Shaping a minibinder for the copper-sensing repressor CsoR

The site on CsoR, a copper-sensing transcriptional repressor, poses a problem of mixed chemistry. Its helices expose isoleucine, leucine and alanine right beside asparagines and charged groups, so a binder has to cover greasy surface without leaving polar atoms buried and unpaired.

The target sequence is: MQMNNRSDNRGTSPHPDHDHAQHAYVHSQAEKKAVINRLSKAVGHIEAIKRMVENDADCSQILIQLAAVKAAINNTGNLVLKNHISHCIVQAAKEGDEKAISDLNTAIDRFIK

The starting design, an 83-residue minibinder, is: SREKKKRILKLLLEIFIKAYDRKLREAERAEDLYKEYAAAYASGGGDGFEADLDEIEDQIRSDYEMLAEIKKAIEALEELLKD

Predicted complex (target, then binder):
Amino acid sequence: MQMNNRSDNRGTSPHPDHDHAQHAYVHSQAEKKAVINRLSKAVGHIEAIKRMVENDADCSQILIQLAAVKAAINNTGNLVLKNHISHCIVQAAKEGDEKAISDLNTAIDRFIK
Amino acid sequence: SREKKKRILKLLLEIFIKAYDRKLREAERAEDLYKEYAAAYASGGGDGFEADLDEIEDQIRSDYEMLAEIKKAIEALEELLKD
């Protein structure tokens, strides 16, 4: 039995206090797990690529594997962004939150080239 | 106010239209990449590309699903702006 299963690495990071921590800002547990699983697979794939480089694998093969990792990250980002879009529409329709719109625009510009 | 909400909804609509155009280009590039790697796989007769092709195919599928979601958002915003 272990005592630190709460992953205190990121789980201990301070979340800014807000007295309105609502489920609207938190994705469902299933959606969170899906994102984490995709990231875990990508990490494993990256580790494999590191070993390929260590073992002097052919450059073309390394680039192909890197393209596959890019695809996996893109798919994860699509999932995160899809969920975020729903929240932005609600915020815009309800209060006209200009900051939320600006933040969305920045995220889209950084994620979708 | 009603006018400010309308202005913000229009800004959001413009953002999603831009996102749609950009994601479509990404999907098209992924399709081109798939064809390139599929051609290389056929020429090499190799097993070394199957997992990579599956991942790129998954990207294409994911991008078109995202395009559908963005289009739904655009349609919802257009409907809200009619009021």

Two binder helices meet the site. Helix 1 lays I8, L12 and F16 against a nonpolar patch that includes target I85, I89, I101 and L104, then passes the target's C-terminal end. Helix 2 runs from target I64 past N74, N75 and N78 to K82.

All structures and outcomes here come from computation, with none measured by experiment. Every mutation is in the binder, and each variant is made from and compared with the incumbent, the best design so far.

Problem: Does R22->T make this design a weaker binder of CsoR?

Solution: Yes, it is predicted to be weaker. On helix 1, R22 forms a salt bridge with target D109 and a hydrogen bond to the backbone of target I112. Threonine still touches target I112 and K113 but, being short and neutral, makes neither polar link, which probably explains the decline. The starting design remains the incumbent.

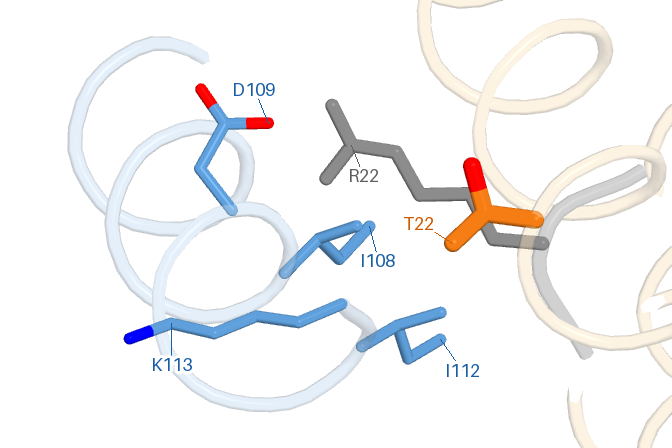
R22->T is shown with the old side chain in gray, the new one in orange, and target I108, D109, I112 and K113 in blue. Dashes in these pictures mark polar contacts in a single prediction; the text counts only contacts that most of the models share.

Problem: Should I expect K5->G to boost binding?

Solution: No, expect essentially no change. K5, early in helix 1, only grazes target A93 and K94, and glycine makes no lasting contact. There seems to be little to lose here, and the incumbent stays.

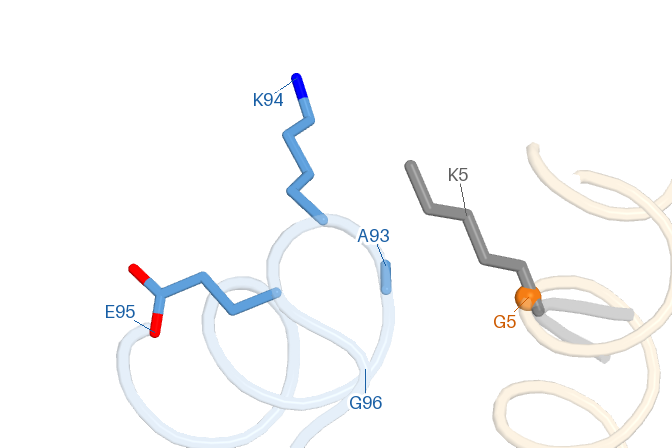
K5->G is shown near target A93, K94, E95 and G96.

Problem: Do D52->W, Q59->I and S62->H together strengthen or weaken the complex?

Solution: They weaken the modelled complex and are dropped. Position 52 leaves target I64 and Q65 for H45, while I59 lies against target A71, A72 and N75. H62 bonds to target R38, giving up serine's hydrogen bonds to target N75 and N78. Helix 1 also loses some packing, suggesting that the bulkier helix 2 shifts the fit, though no single mutation can be blamed.

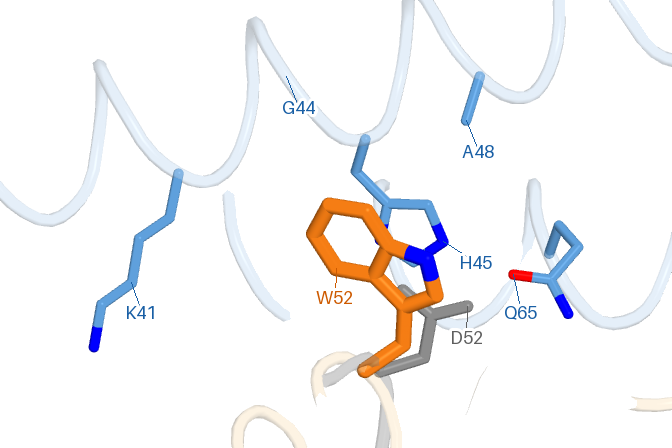
D52->W is shown with target K41, G44, H45, A48 and Q65, the old binder laid onto the new pose.

Problem: Does K18->Y improve complementarity at the interface?

Solution: No, predicted binding worsens. K18 on helix 1 pairs its charge with target D109 and donates a hydrogen bond to target N105. Tyrosine offers only a hydrogen bond to that aspartate. New bonds from binder R22 and R29 to the target backbone apparently fail to compensate, and lysine stays.

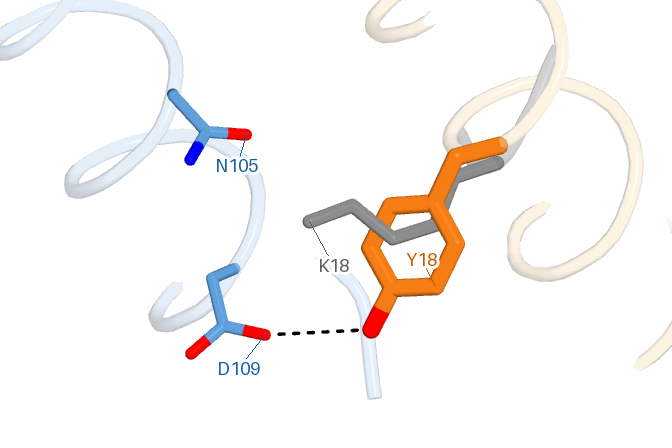
K18->Y is shown beside target N105 and D109.

Problem: Would K5->L, D58->H and M66->D help or hurt the interaction?

Solution: They are predicted to hurt it badly and are discarded. K5 and D58 only brush the target in the incumbent, whereas M66 on helix 2 rests against target N78, L81 and K82. A carboxylate in that snug spot is a plausible cause, since burying charge is costly. The variant cannot be placed reliably on the target, however, so this remains a guess.

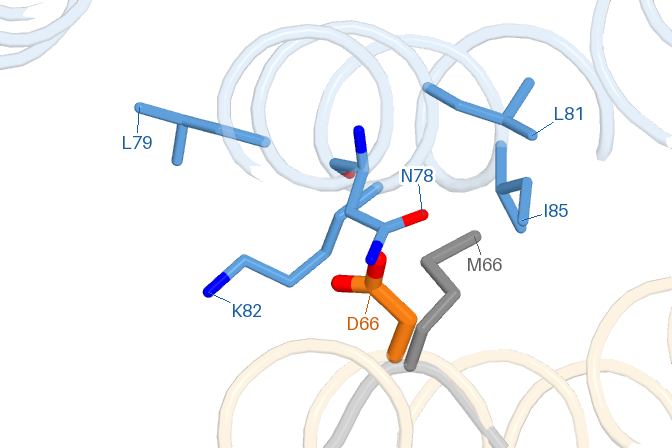
M66->D is shown with target N78, L79, L81, K82 and I85, the variant laid onto the incumbent's pose.

Problem: I would appreciate your view: do K18->F, R22->W and E55->R make the binder stick better?

Solution: No, computed binding is far worse, and the incumbent stands. The aromatic rings remove both of the charges that paired with target D109, while arginine reverses the charge of a side chain lying on target A68. The lost salt bridges echo the earlier single mutations at 18 and 22, but no dependable structure emerges to confirm that reading.

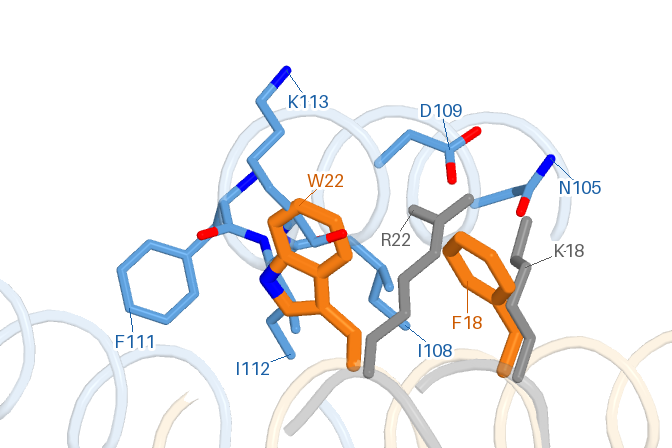
R22->W and K18->F are shown with target N105, I108, D109, F111, I112 and K113, the variant laid onto the incumbent's pose.

Problem: Do E26->Q, S62->N and E69->D make this a weaker binder?

Solution: Yes, weaker binding is predicted, so none is kept. Q26 still touches target I112 but loses the hydrogen bond to the backbone of target K113. N62 keeps a bond to target N78 and loses the one to N75. D69 gains a salt bridge with target K82, which seems too little to offset these losses and the reduced packing of binder L9, L12 and M66.

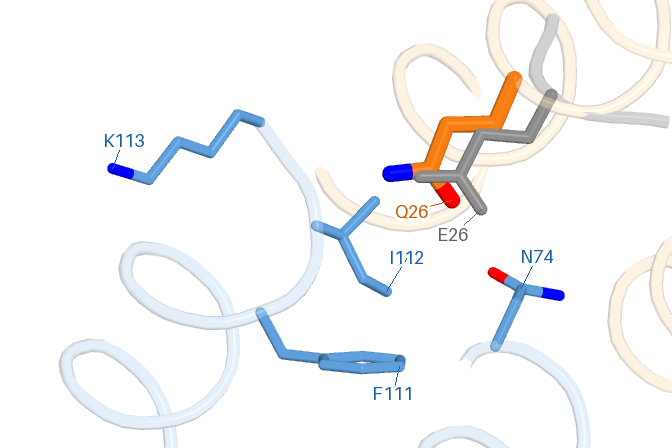
E26->Q is shown with target N74, F111, I112 and K113.

Problem: Should I expect a boost from S62->Q?

Solution: No, expect a large decline. Serine on helix 2 hydrogen-bonds to both target N75 and N78, whereas glutamine merely leans on the first. Its amide probably reaches too far to meet partners this close to the helix. Binder D58 picks up a bond to target N75, but that is no rescue, and serine stays.

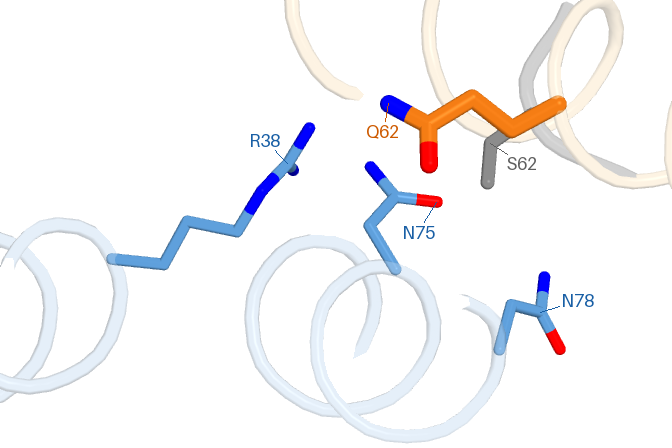
S62->Q is shown with target R38, N75 and N78.

Problem: Do L33->V, F49->M and L80->A strengthen or weaken the complex?

Solution: They do neither in the prediction, and the incumbent is retained. Position 33 has no persistent target contact either way, and L80 only skims target A93 before being trimmed. Methionine at 49 trades phenylalanine's contact with target I64 for one with Q61. These positions appear peripheral enough to tolerate such nonpolar exchanges.

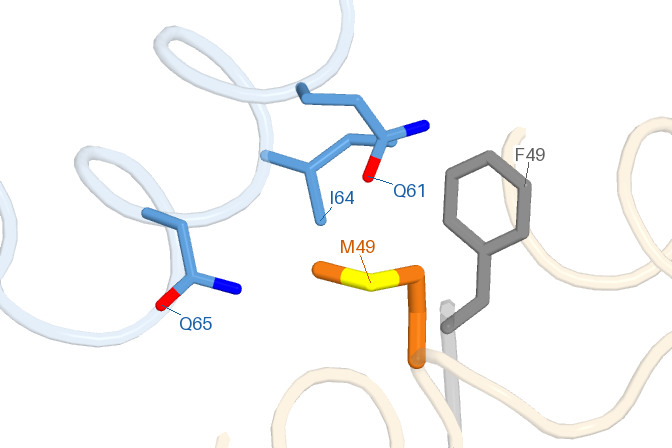
F49->M is shown with target Q61, I64 and Q65.

Problem: Do Y37->D, D52->E and M66->G improve the fit to the target?

Solution: No, predicted binding worsens sharply, and the set is dropped. Y37 and D52 both cover target I64 in the incumbent, and aspartate at 37 replaces a ring with a charge. Glycine at 66 removes the side chain resting on target N78, L81 and K82 and may loosen helix 2. With no trustworthy placement for the variant, these possible causes stay unresolved.

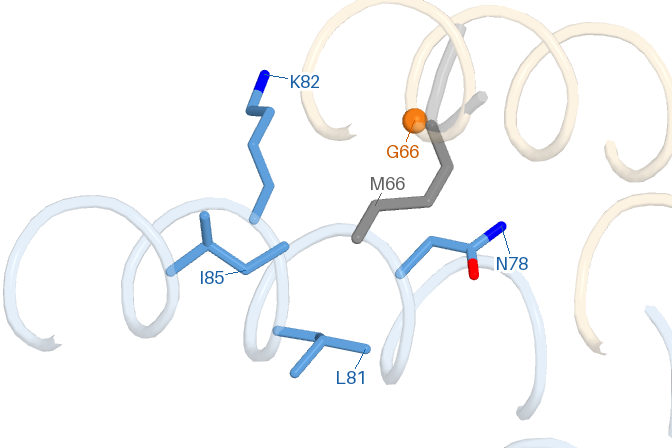
M66->G is shown with target N78, L81, K82 and I85, the variant laid onto the incumbent's pose.

Problem: Would K23->F, D52->S and D63->S help or hurt?

Solution: They hurt the modelled interaction greatly and are not kept. K23 on helix 1 and D63 on helix 2 each hydrogen-bond to target N74 and N78. F23 presses against target N78, L81 and I112 without those bonds, and S63 hardly reaches target N78. Since S52 preserves the bond to target Q65, the dismantled asparagine network is the likelier cause.

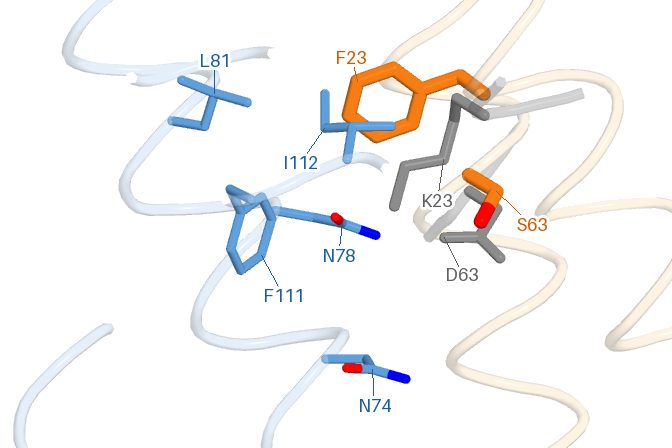
K23->F and D63->S are shown with target N74, N78, L81, F111 and I112.

Problem: In your view, does M66->L make the binder stick better?

Solution: Yes, it improves predicted binding, and this variant becomes the incumbent. Leucine touches target N78, L81 and K82, just as methionine does. Elsewhere, binder L11 gains target I101 and binder L12 gains target C88, while other contacts lapse, so the contacts give no clear explanation. A branched, less flexible hydrophobic side chain may simply settle here more easily.

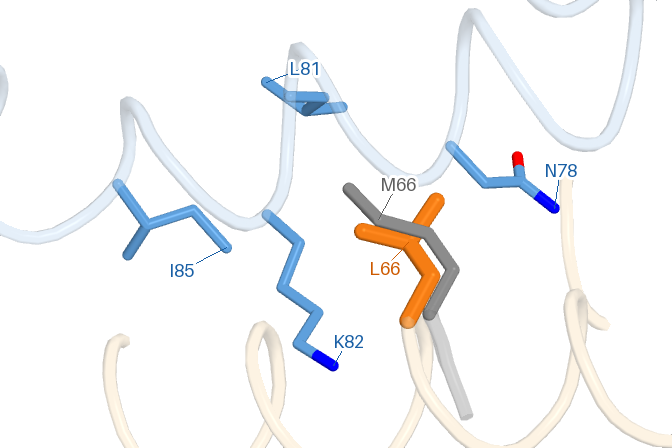
M66->L is shown with target N78, L81, K82 and I85.

Problem: Do D52->L, S62->T and A73->S make this a weaker binder?

Solution: No, a stronger one is predicted, and all three join L66 in the new incumbent. D52 has no stable contact in the preceding design, whereas leucine covers target I64, A67 and A68, a nonpolar patch that suits it. T62 stays small and keeps a hydroxyl bonded to target N78, now nestling against that residue instead of target N75. Position 73 only grazes target I85 and I89 either way. The leucine packing is an appealing explanation, but no variant isolates it.

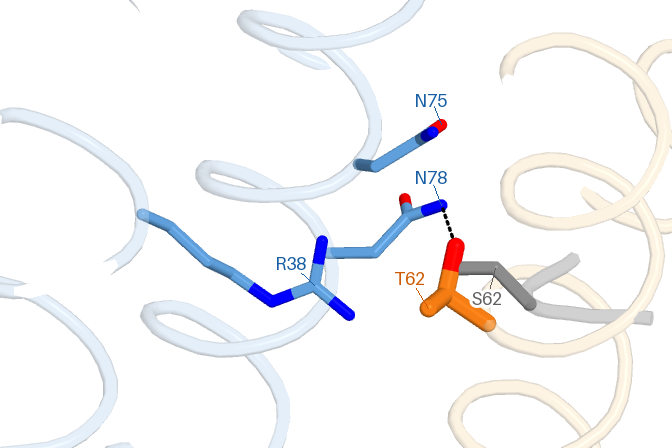
S62->T is shown with target R38, N75 and N78.

Problem: Should I expect G48->D to boost binding?

Solution: No, expect about the same binding. The backbone of G48 on helix 2 hydrogen-bonds to target Q65, while aspartate only brushes target Q61, I64 and Q65. That bond at the edge of the site apparently matters little, and glycine stays.

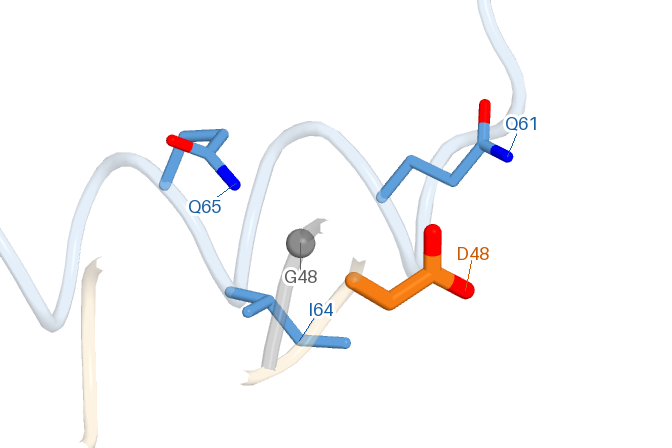
G48->D is shown with target Q61, I64 and Q65.

Problem: Do A19->F, R22->V and A51->I strengthen or weaken the complex?

Solution: They greatly weaken the predicted complex and are discarded. F19 sits more fully on target I108 and I112 than alanine does, and position 51 remains at the fringe. V22, however, loses the salt bridge to target D109 and the hydrogen bonds to the backbones of target D109 and I112. That loss probably contributes, as with threonine earlier, though the other mutations may add to it.

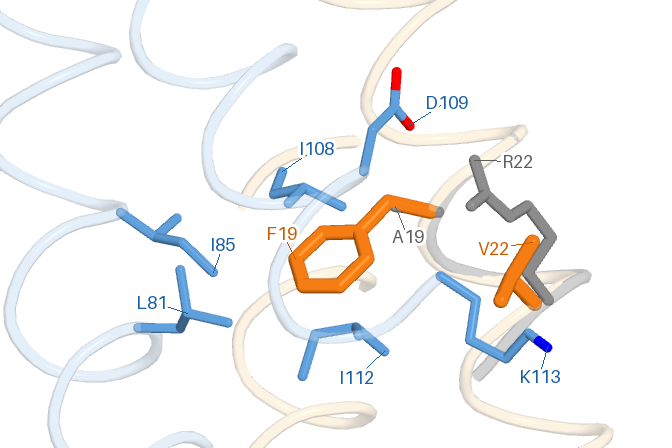
R22->V and A19->F are shown with target L81, I85, I108, D109, I112 and K113.

Problem: Do A19->E, E26->D and D58->N improve complementarity?

Solution: No, computed binding worsens severely, and the incumbent holds. The variant has no reliable bound structure, so only the old contacts offer clues. E19 would bring charge near nonpolar target I108 and I112, and the shorter D26 might miss the backbone of target K113. Neutral N58 would forfeit the salt bridge that D58 now makes with target R38.

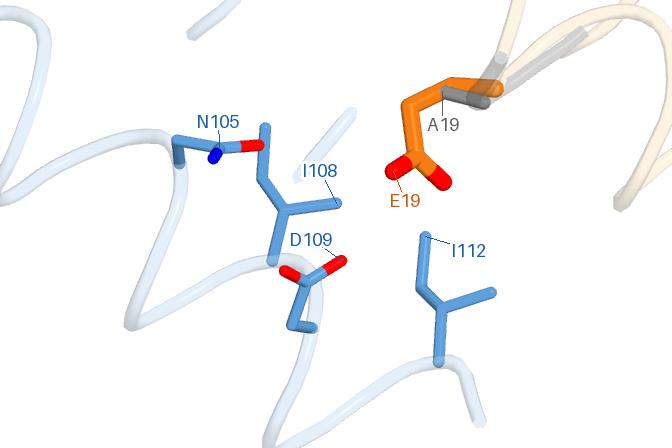
A19->E is shown with target N105, I108, D109 and I112, the variant laid onto the incumbent's pose.

Problem: Would K23->L, A51->V and L66->P help or hurt the interaction?

Solution: They are expected to hurt it a great deal, and none is kept. A51 is marginal to the interface, but leucine at 23 cannot replace lysine's hydrogen bond to target N78. Proline at 66 could distort helix 2 just where it meets target N78, L81 and K82. These are inferences, because the variant's position on the target is uncertain.

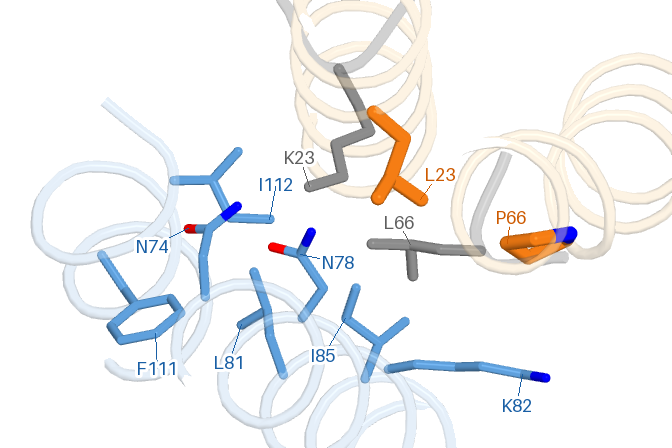
K23->L and L66->P are shown with target N74, N78, L81, K82, I85, F111 and I112, the variant laid onto the incumbent's pose.

The best design overall carries D52->L, S62->T, M66->L and A73->S, all on helix 2. It is predicted to bind far better than the start, with a confidently modelled interface.

Its sequence is: SREKKKRILKLLLEIFIKAYDRKLREAERAEDLYKEYAAAYASGGGDGFEALLDEIEDQIRTDYELLAEIKKSIEALEELLKD

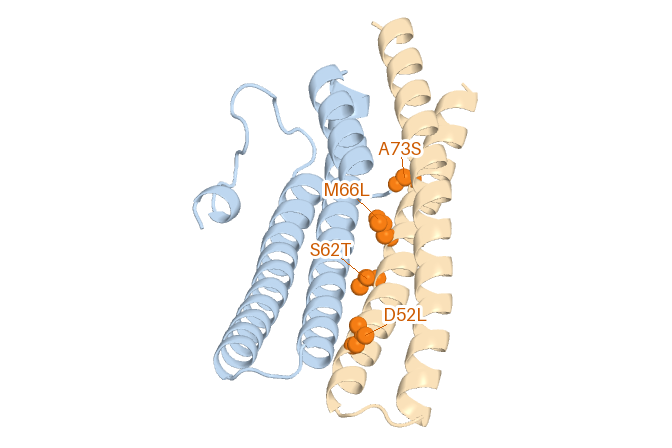
The whole final complex is shown with the target in pale blue, the binder in pale orange, and side chains that differ from the start as orange spheres.

The predictions favor a binder that matches CsoR patch by patch. Binder I8, L11, L12 and F16 cover the nonpolar surface around target I85, I89, I101 and L104, although no variant tests them. Leucine is favored at binder position 66, against target L81, and probably at 52, against target I64, A67 and A68.

At the polar patches, the predictions favor arginine at binder position 22, facing target D109 and the nearby backbone. Lysine outperforms tyrosine at 18, though it is not a steady contact in the final model. Target N78 appears best served by binder K23, D63 and a small hydroxyl side chain at 62. In the final model, acidic binder E55, D58 and E65 also pair with target K41, R38 and K82, respectively.

The predictions argue against replacing binder R22 or putting a longer side chain at 62. Less certainly, because the mutations come in groups, they disfavor nonpolar residues at 23, a larger residue at 19, and aspartate, glycine or proline at 66. The exchanges tried at binder positions 5, 33, 48, 49 and 80 leave predicted binding about where it was.